The antibody Fv described here covers a patch on an AhpC/TSA family protein from Chitinophagaceae. The patch consists of a helix rich in positive charge, a short strand, and loops that mix hydrophobic and polar side chains.

Target sequence: MRIPFVLLMLVSLFACDKYKERISSVELITSDLKKDSLFKGLVKLTFNSIPESMLQDSLAFLVLPVQAICPSCREKTVDSIVKYQHHLPDKHFIIISANGGRKLINSFFKEEHKRLPVIEGKLFLDSTNMAHRYELYEDKPTMYYTYRGKAYKKVSSMPATVRKDLHQFFSGNSDLQ

Starting binder: VH: QVQLVQSGAEVKKPGSSVKVSCKASGGSISRYEVSWVRQAPGQGLEWMGWIITVQRQINYAQKFQGRVIITADESSNTAYMELNSLKSEDTAVYYCAKARVYFGDVEEDDDDDAFDIWGQGTMVTVSS VL: DIVLTQTPLSLPVSLGDQASISCRSSQSLLHPSGDTYLHWYLQKPGQSPKLLIYKVSNRYSGVPDRFSGSGSGTDFTLKISRVEAEDLGVYFCSQDLDDEEYTFGAGTKLELK

Backbone model:
């Protein structure tokens, strides 16, 4: 009986835009060219601080554009960065981007009565917003998971998912608290 | 009571290179924006570039791009500026200067955005 | 590049005079964060520059209250209400608006008549 299956597929297609956007902040990256270009951009924004022996491992990157995102998502991401600054998982990296330099980034932390943390070798400032040119974000805090020099998973955090997405990003060795 | 102490005066020939050191005490050089600024005799101040070691970021003034190399060594708490292909026009006093970069759990005031501490200067004379 | 134009280049004074030094920027120094990144330094003969005023009007620690800074956008002024002998030297304005290119004014020499 094919009628129920075809009807289910058509309903799924019509609802897919809205429900998939709500349910899934996660995109699996399938293009080999995209996997390579995204990884290259991420590594460039860490200014060669990742040891060459580590580049083949499973890595994770948080890209926070302070200007181009929802304020509540920015606030939660800033709070998580500050909260986990001493307990960031070993192979996790943070890139904070602004078109306005490090002074603008600093001002967003100060507005929340926080200080921009120093996480040596793991937190980086993209002061000329190259992350946008490298297509590393559109309008959301964005996390990348990489393996063997390829970005295979992208998480674009929406207001409804940002707490869960941040928890997953920081929860690697977060139990070390 | 941060202090920046620079290496001594140097006399160089055209076409050679000079490397000036800037050692910090009373604070960690890796947490500062360290700039290099030069002043030719009787002239004004000219910014050459900066380094922020904890962020692995370096920026060079366009005029010196390709001739200047700015580095830092955290273990010796020292920043360096190397200027290559020296010309007589490079005769100047070279200063290192720091600005406080607002990072980490520092309890101090965040109003130190300008060059608050300068080294004593290093005279580099380029003569044929 | 942002050009800073200082006037006058030489300012002869008597001790006790009021002094006023102008710095004009080729473009606004107002940053999107709301701060204005214009600073003033004093260089005495044979010495390194010393910070006087940061972000237009904030006196650096230990700077006497006879020094004041004002201005906005492209036009800035440093004032000394009563010049003392220790105030003699060359005054520079500077800007660090973005991370790419910092610049200085040519300097104003404050000297005795």
């Amino acid at each position: 009986m094919r009628i129920p299956f075809v009807l289910l597929m058509l309903v799924s297609l019509f609802a897919c835009d809205k429900y998939k956007e709500r349910i899934s902040s996660v995109e699996l990256i399938t293009s080999d060219l995209k996997k390579d270009s995204l990884f290259k951009g991420l590594v460039k924004l860490t200014f060669n601080s990742i040891p060459e022996s580590m580049l083949q491992d499973s890595l994770a990157f948080l890209v926070l554009p302070v200007q181009a995102i929802c304020p509540s998502c920015r606030e939660k991401t800033v709070d998580s960065i500050v909260k986990y600054q001493h307990h960031l998982p070993d192979k996790h990296f943070i890139i904070i981007s602004a078109n306005g330099g490090r002074k603008l980034i600093n001002s967003f932390f100060k507005e929340e009565h926080k200080r921009l943390p120093v996480i040596e070798g793991k937190l980086f400032l993209d002061s000329t917003n190259m992350a946008h040119r490298y297509e590393l974000y559109e309008d959301k805090p964005t996390m990348y998971y990489t393996y063997r020099g390829k970005a295979y998973k992208k998480v674009s955090s929406m207001p409804a998912t940002v707490r869960k997405d941040l928890h997953q990003f920081f929860s690697g060795n977060s139990d070390l608290q | 009571q941060v202090q920046l102490v620079q290496s001594g005066a140097e006399v160089k020939k055209p076409g050679s290179s000079v490397k000036v050191s800037c050692k910090a005490s009373g604070g960690s050089i890796s947490r500062y924006e360290v700039s290099w600024v030069r002043q030719a005799p009787g002239q004004g101040l000219e910014w050459m570039g900066w380094i922020i070691t904890v962020q692995r970021q370096i920026n060079y003034a366009q005029k010196f791009q390709g001739r200047v190399i700015i580095t830092a060594d955290e273990s010796s708490n020292t920043a360096y500026m190397e200027l290559n292909s020296l010309k007589s026009e490079d005769t100047a006093v070279y200063y290192c200067a720091k600005a406080r970069v607002y990072f980490g759990d520092v309890e101090e005031d965040d109003d130190d955005d300008a060059f608050d501490i300068w080294g004593q200067g290093t005279m580099v004379t380029v003569s044929s | 590049d942002i050009v800073l134009t200082q006037t006058p280049l030489s300012l002869p004074v008597s001790l006790g005079d009021q002094a006023s030094i102008s710095c004009r920027s080729s473009q606004s120094l107002l940053h999107p964060s709301g701060d204005t990144y214009l600073h003033w330094y004093l260089q005495k003969p044979g010495q390194s520059p010393k910070l006087l005023i940061y972000k237009v009007s904030n006196r650096y620690s230990g700077v006497p209250d006879r020094f004041s800074g004002s201005g906005s956008g492209t036009d800035f002024t440093l004032k000394i209400s009563r010049v003392e002998a220790e105030d003699l030297g060359v005054y520079f304005c500077s800007q660090d608006l973005d991370d790419e290119e910092y610049t200085f004014g040519a300097g104003t020499k404050l000297e005795l008549k």

All structures and outcomes here are computed, so read every effect on binding as a prediction. Binder residues carry H: for the heavy chain or L: for the light chain, target residues have no prefix, and numbering runs sequentially along each chain. Each step changes the template, the best design so far, and is compared with it.

In CDR-L3, L:Leu97 only grazes Lys103 on the target's helix. What does L:Leu97Tyr do? It is predicted to be advantageous and enters the template. The tyrosine has no steady target contact. Elsewhere, H:Arg56 gains a hydrogen bond to Ser49, H:Glu74 no longer sits near the like-charged Glu120, and L:Asp99 loses its bonds to Arg102. Any benefit is probably indirect.

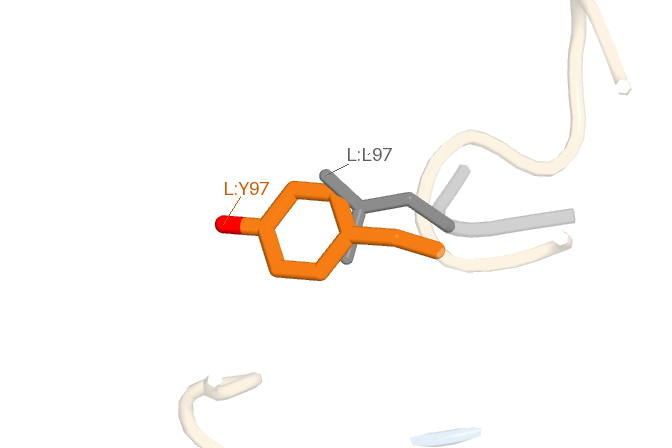
L:Leu97Tyr has no target residue near enough to draw; in all close-ups, old side chains are gray, new ones orange and target residues blue. The close-ups each come from a single predicted structure, whose polar contacts are dashed; the description keeps to bonds found in a majority of the models.

What follows from L:Ser33Asn, where the CDR-L1 serine brushes Lys103, Leu104 and Ser107? The change is predicted to be tolerated, and the template stays. Asparagine packs against Ser107 and hydrogen-bonds to it, but an exposed bond may do little more than replace one to water.

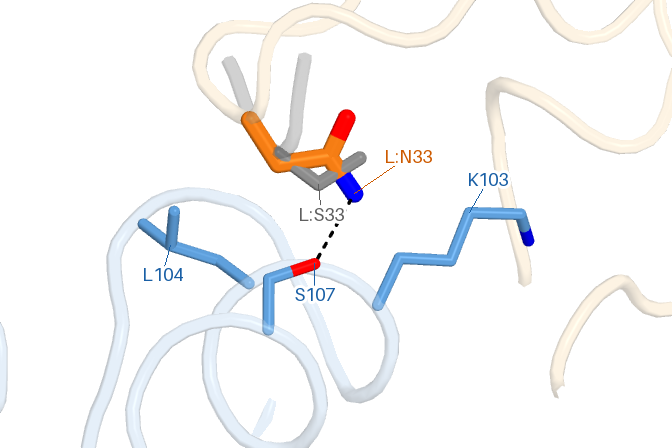
L:Ser33Asn with Lys103, Leu104 and Ser107.

H:Tyr102, in CDR-H3, has no steady target contact in the template. How does H:Tyr102Phe fare? The predicted effect is neutral, so tyrosine remains. Phenylalanine just reaches Arg102 and Asn106, while H:Phe103 gains packing on Leu116 and H:Arg56 loses its bond to Ser49. The hydroxyl appears dispensable.

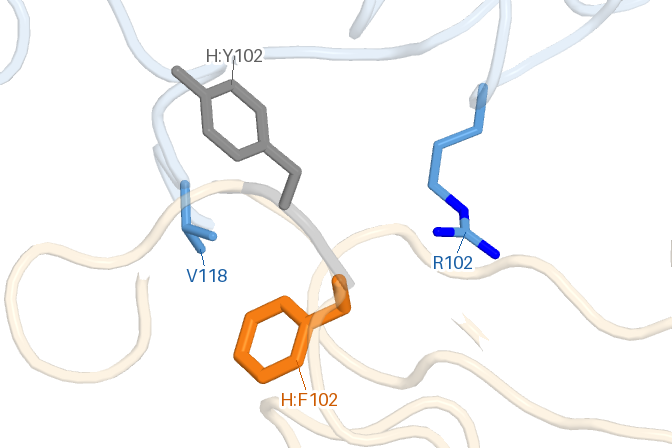
H:Tyr102Phe with Arg102 and Val118, the old binder laid onto the new pose.

In CDR-H2, H:Ile52 lightly touches Arg102, and H:Arg56 packs against Ser49 and hydrogen-bonds to it. What happens with H:Ile52Asp and H:Arg56Leu together? The pair is predicted to be severely damaging and is dropped. Aspartate forms no salt bridge with Arg102, and leucine finds no steady partner. An unpaired charge or the lost Ser49 contact could be costly, but this step cannot separate them.

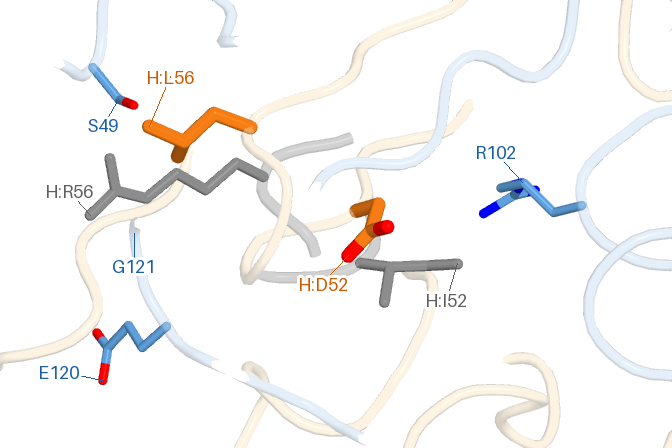
H:Ile52Asp and H:Arg56Leu with Ser49, Arg102, Glu120 and Gly121.

L:Asp99, in CDR-L3, forms a salt bridge with Lys103. What is the effect of L:Asp99Asn? It is predicted to be tolerated, leaving the template as it is. Asparagine keeps the shape without the charge and only skims Arg102 and Lys103. The bridge seems to add little, perhaps because L:Asp96 also pairs with that lysine.

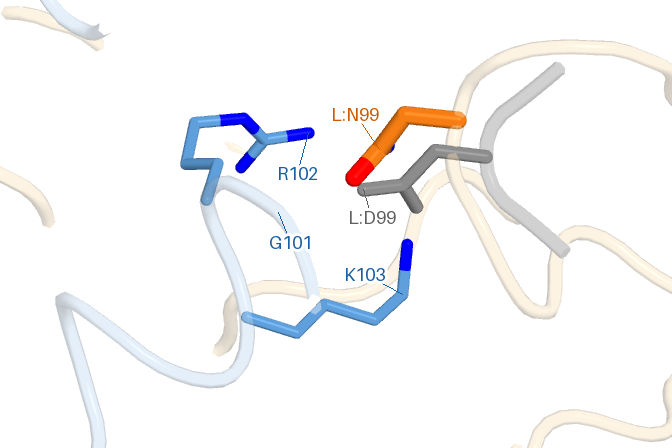
L:Asp99Asn with Gly101, Arg102 and Lys103.

What about H:Gly104Pro, at a CDR-H3 glycine in faint contact with Arg115? The predicted effect is negative, and glycine is kept. The proline backbone hydrogen-bonds to Arg115, but H:Val54 loses its packing on Val118. Proline restricts the backbone and removes an amide hydrogen, which may suit this loop poorly.

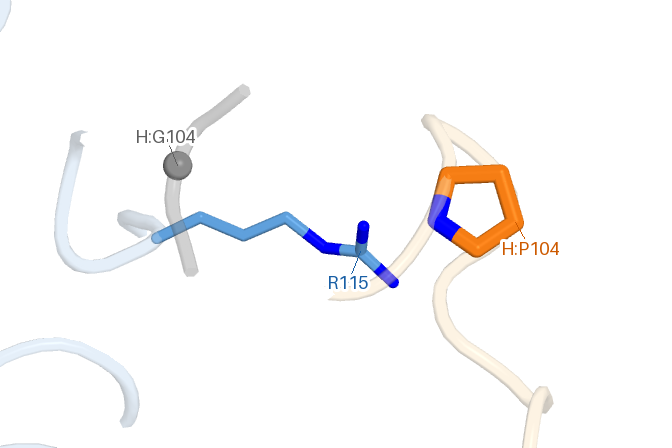
H:Gly104Pro with Arg115, the old binder laid onto the new pose.

Neither H:Tyr102 nor H:Asp110 of CDR-H3 holds a steady target contact. What comes of combining H:Tyr102Gln with H:Asp110Glu? The combination is predicted to be damaging and is set aside. Neither new residue engages the target, so contacts do not explain the loss. One or both changes may disturb the loop's shape.

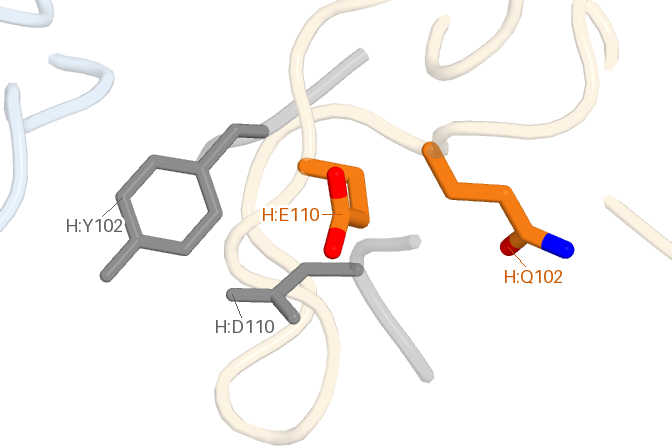
H:Tyr102Gln and H:Asp110Glu, the old binder laid onto the new pose, with no target residue near enough to draw.

H:Glu33 in CDR-H1 forms a salt bridge with Arg102, as L:Asp99 does with Lys103. How does the binder respond to H:Glu33Pro plus L:Asp99Leu? Together they are predicted to be tolerated, and the template stands. Proline hardly meets Arg102, while leucine lies against Arg102 and Lys103, and H:Gln55 gains a hydrogen bond to the Leu125 backbone. The new contacts may offset the lost bridges, since long basic side chains also offer hydrocarbon surface.

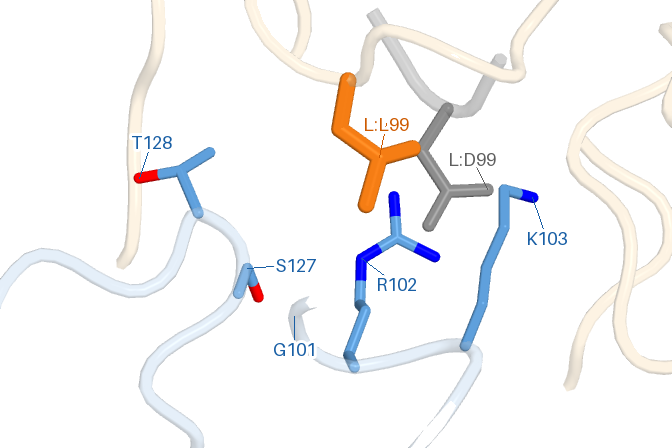
L:Asp99Leu with Gly101, Arg102, Lys103, Ser127 and Thr128.

What if H:Tyr102Val accompanies L:Ser33Arg, given that the tyrosine has no steady partner and the serine brushes Lys103, Leu104 and Ser107? The predicted effect is negative, and neither is retained. Valine makes no steady contact, arginine packs on Ser107 and Glu111, and L:His31 loses its hydrogen bond to the Gly100 backbone. Arginine may sit poorly beside a basic helix. Alternatively, H:102 may need a ring, since both pairs that remove it fare worse.

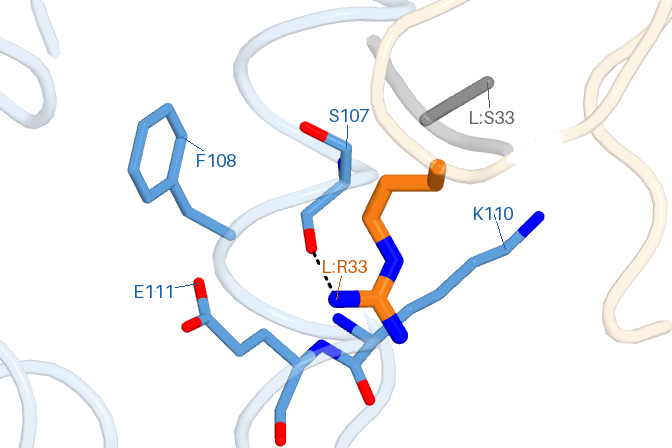
L:Ser33Arg with Ser107, Phe108, Lys110 and Glu111, the old binder laid onto the new pose.

H:Asp105, in CDR-H3, lightly touches Gln85 and Val118. Where does H:Asp105Ser lead? The predicted effect is neutral, and aspartate stays. Serine has no steady target contact, which suggests that the acid's side chain contributes little.

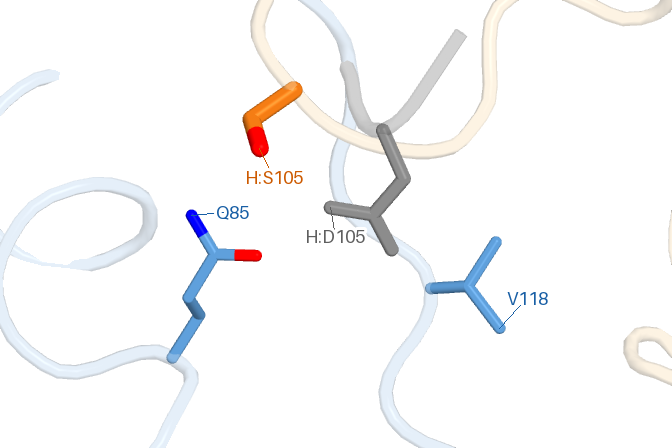
H:Asp105Ser with Gln85 and Val118.

How does H:Arg56Ile compare with the arginine, which packs on Ser49 and hydrogen-bonds to it? It is predicted to be tolerated, without displacing the template. Isoleucine packs on Phe47 and Phe124, apparently trading a polar contact for a comparable hydrophobic one. Arginine is thus replaceable, which casts some suspicion on H:Ile52Asp in the earlier pair, although leucine need not behave like isoleucine.

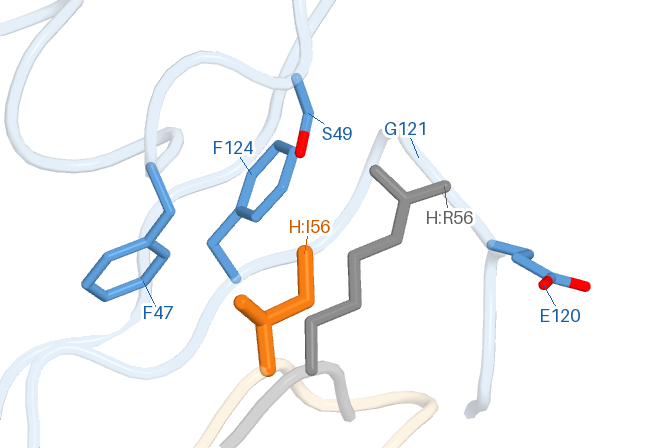
H:Arg56Ile with Phe47, Ser49, Glu120, Gly121 and Phe124.

What does L:Asp99Ser do at the aspartate that pairs with Lys103? This change is predicted to be advantageous and joins L:Leu97Tyr in the template. Serine touches Lys103 only lightly, while H:Gln57 gains packing on Phe47 and the H:Asp109 backbone bonds to Lys110. Asparagine also removes the charge yet brings no gain, so serine's small size may be what helps the binder settle.

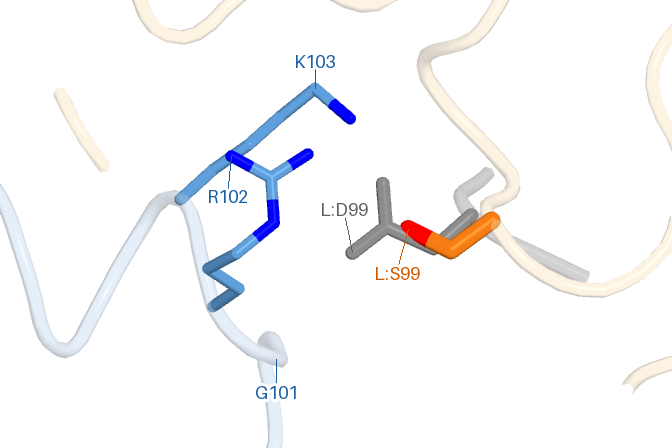
L:Asp99Ser with Gly101, Arg102 and Lys103.

H:Val106 in CDR-H3 rests against Arg115, Leu116 and Pro117. What is the result of H:Val106Asp? It is predicted to be damaging, so valine remains. Aspartate instead hydrogen-bonds to His86, and its backbone pairs with that of Val118. Bonds from the binder to Lys110, Arg102 and Gly100 disappear. A charged group probably cannot replace valine's nonpolar fit against this target loop.

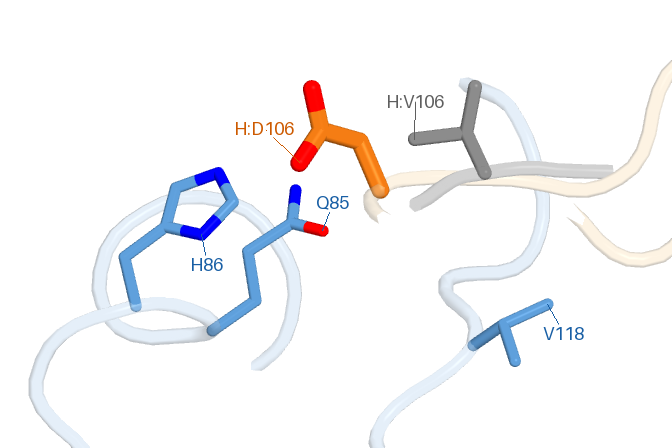
H:Val106Asp with Gln85, His86 and Val118, the old binder laid onto the new pose.

H:Gln55 in CDR-H2 packs on Leu125, while H:Glu107 in CDR-H3 forms a salt bridge with Arg102 and uses its backbone to bond to Arg115 and Leu116. What do H:Gln55Leu and H:Glu107Trp do together? The predicted effect is strongly positive, and both enter the template. Tryptophan preserves the backbone bonds and packs against Arg102, Asn106, Leu116 and Leu125. Leucine grazes Val118, Phe124 and Leu125, and H:Arg56 gains a salt bridge with Glu120. The large ring plausibly fills a partly hydrophobic space between helix and strand, though neither change is tested alone.

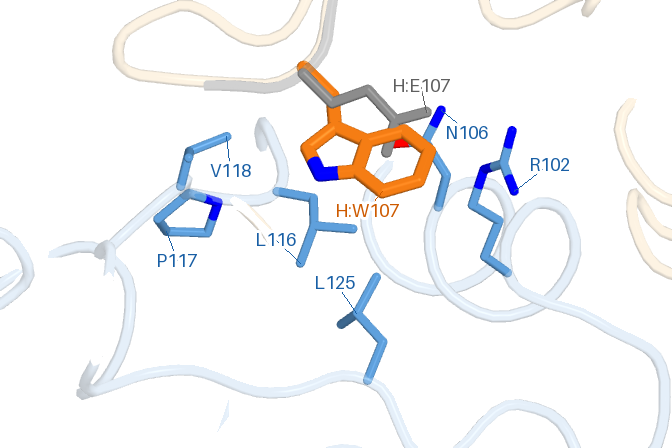
H:Glu107Trp with Arg102, Asn106, Leu116, Pro117, Val118 and Leu125.

H:Glu108 in CDR-H3 skims Asn106 and Arg115, and L:Tyr37 in CDR-L1 packs against Lys103. What happens with H:Glu108Lys and L:Tyr37Lys? The predicted effect is strongly negative, and the template is unchanged. The lysines make only faint contact, with Arg115 and Lys103 respectively, and L:Ser99 loses a hydrogen bond to Lys103. Both place positive charge beside positive charge, so repulsion is a likely cause, along with the lost tyrosine packing. Their separate shares are unknown.

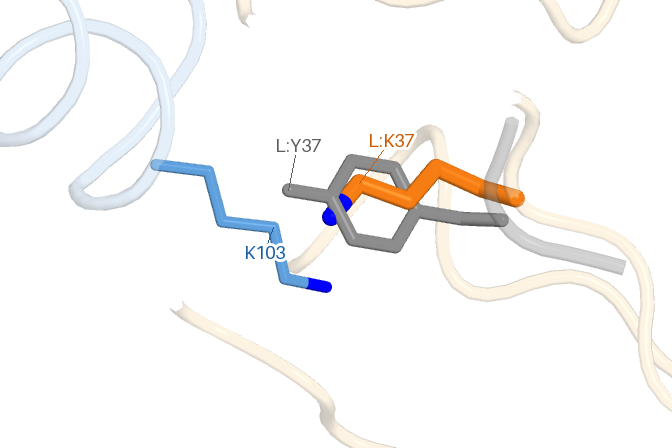
L:Tyr37Lys with Lys103.

The best design overall carries L:Leu97Tyr, L:Asp99Ser, H:Gln55Leu and H:Glu107Trp. It is predicted to bind far better than the starting binder, and its interface is modeled with confidence.

Final binder: VH: QVQLVQSGAEVKKPGSSVKVSCKASGGSISRYEVSWVRQAPGQGLEWMGWIITVLRQINYAQKFQGRVIITADESSNTAYMELNSLKSEDTAVYYCAKARVYFGDVWEDDDDDAFDIWGQGTMVTVSS VL: DIVLTQTPLSLPVSLGDQASISCRSSQSLLHPSGDTYLHWYLQKPGQSPKLLIYKVSNRYSGVPDRFSGSGSGTDFTLKISRVEAEDLGVYFCSQDYDSEEYTFGAGTKLELK

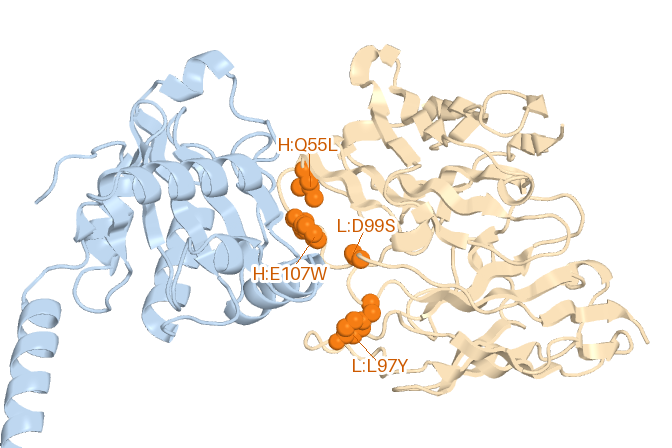
The whole final complex, with the target pale blue, the binder pale orange, and side chains that differ from the start as orange spheres.

For this target, the predictions favor a CDR-H3 that lies along the loop from Arg115 to Val118, combining backbone hydrogen bonds with nonpolar packing. That means valine at H:106 and, as part of the most advantageous pair, tryptophan at H:107 with leucine at H:55. H:Phe103 and H:Val54 cover Val118, H:Gln57 meets Phe47 and Leu125, and H:56 accepts arginine or isoleucine.

On the helix, the modeled interface pairs Arg102 and Lys103 with the acids H:Glu33, H:Asp113 and L:Asp96, while L:His31 and L:Tyr37 supply packing. Not every salt bridge is needed: a small, neutral serine is preferred at L:99. Away from direct contact, tyrosine is favored over leucine at L:97.

The predictions argue against proline at H:104 and aspartate at H:106. Less certainly, because the evidence comes from paired changes, they also discourage aspartate at H:52, losing the aromatic ring at H:102, and adding positive charge opposite the basic helix or Arg115.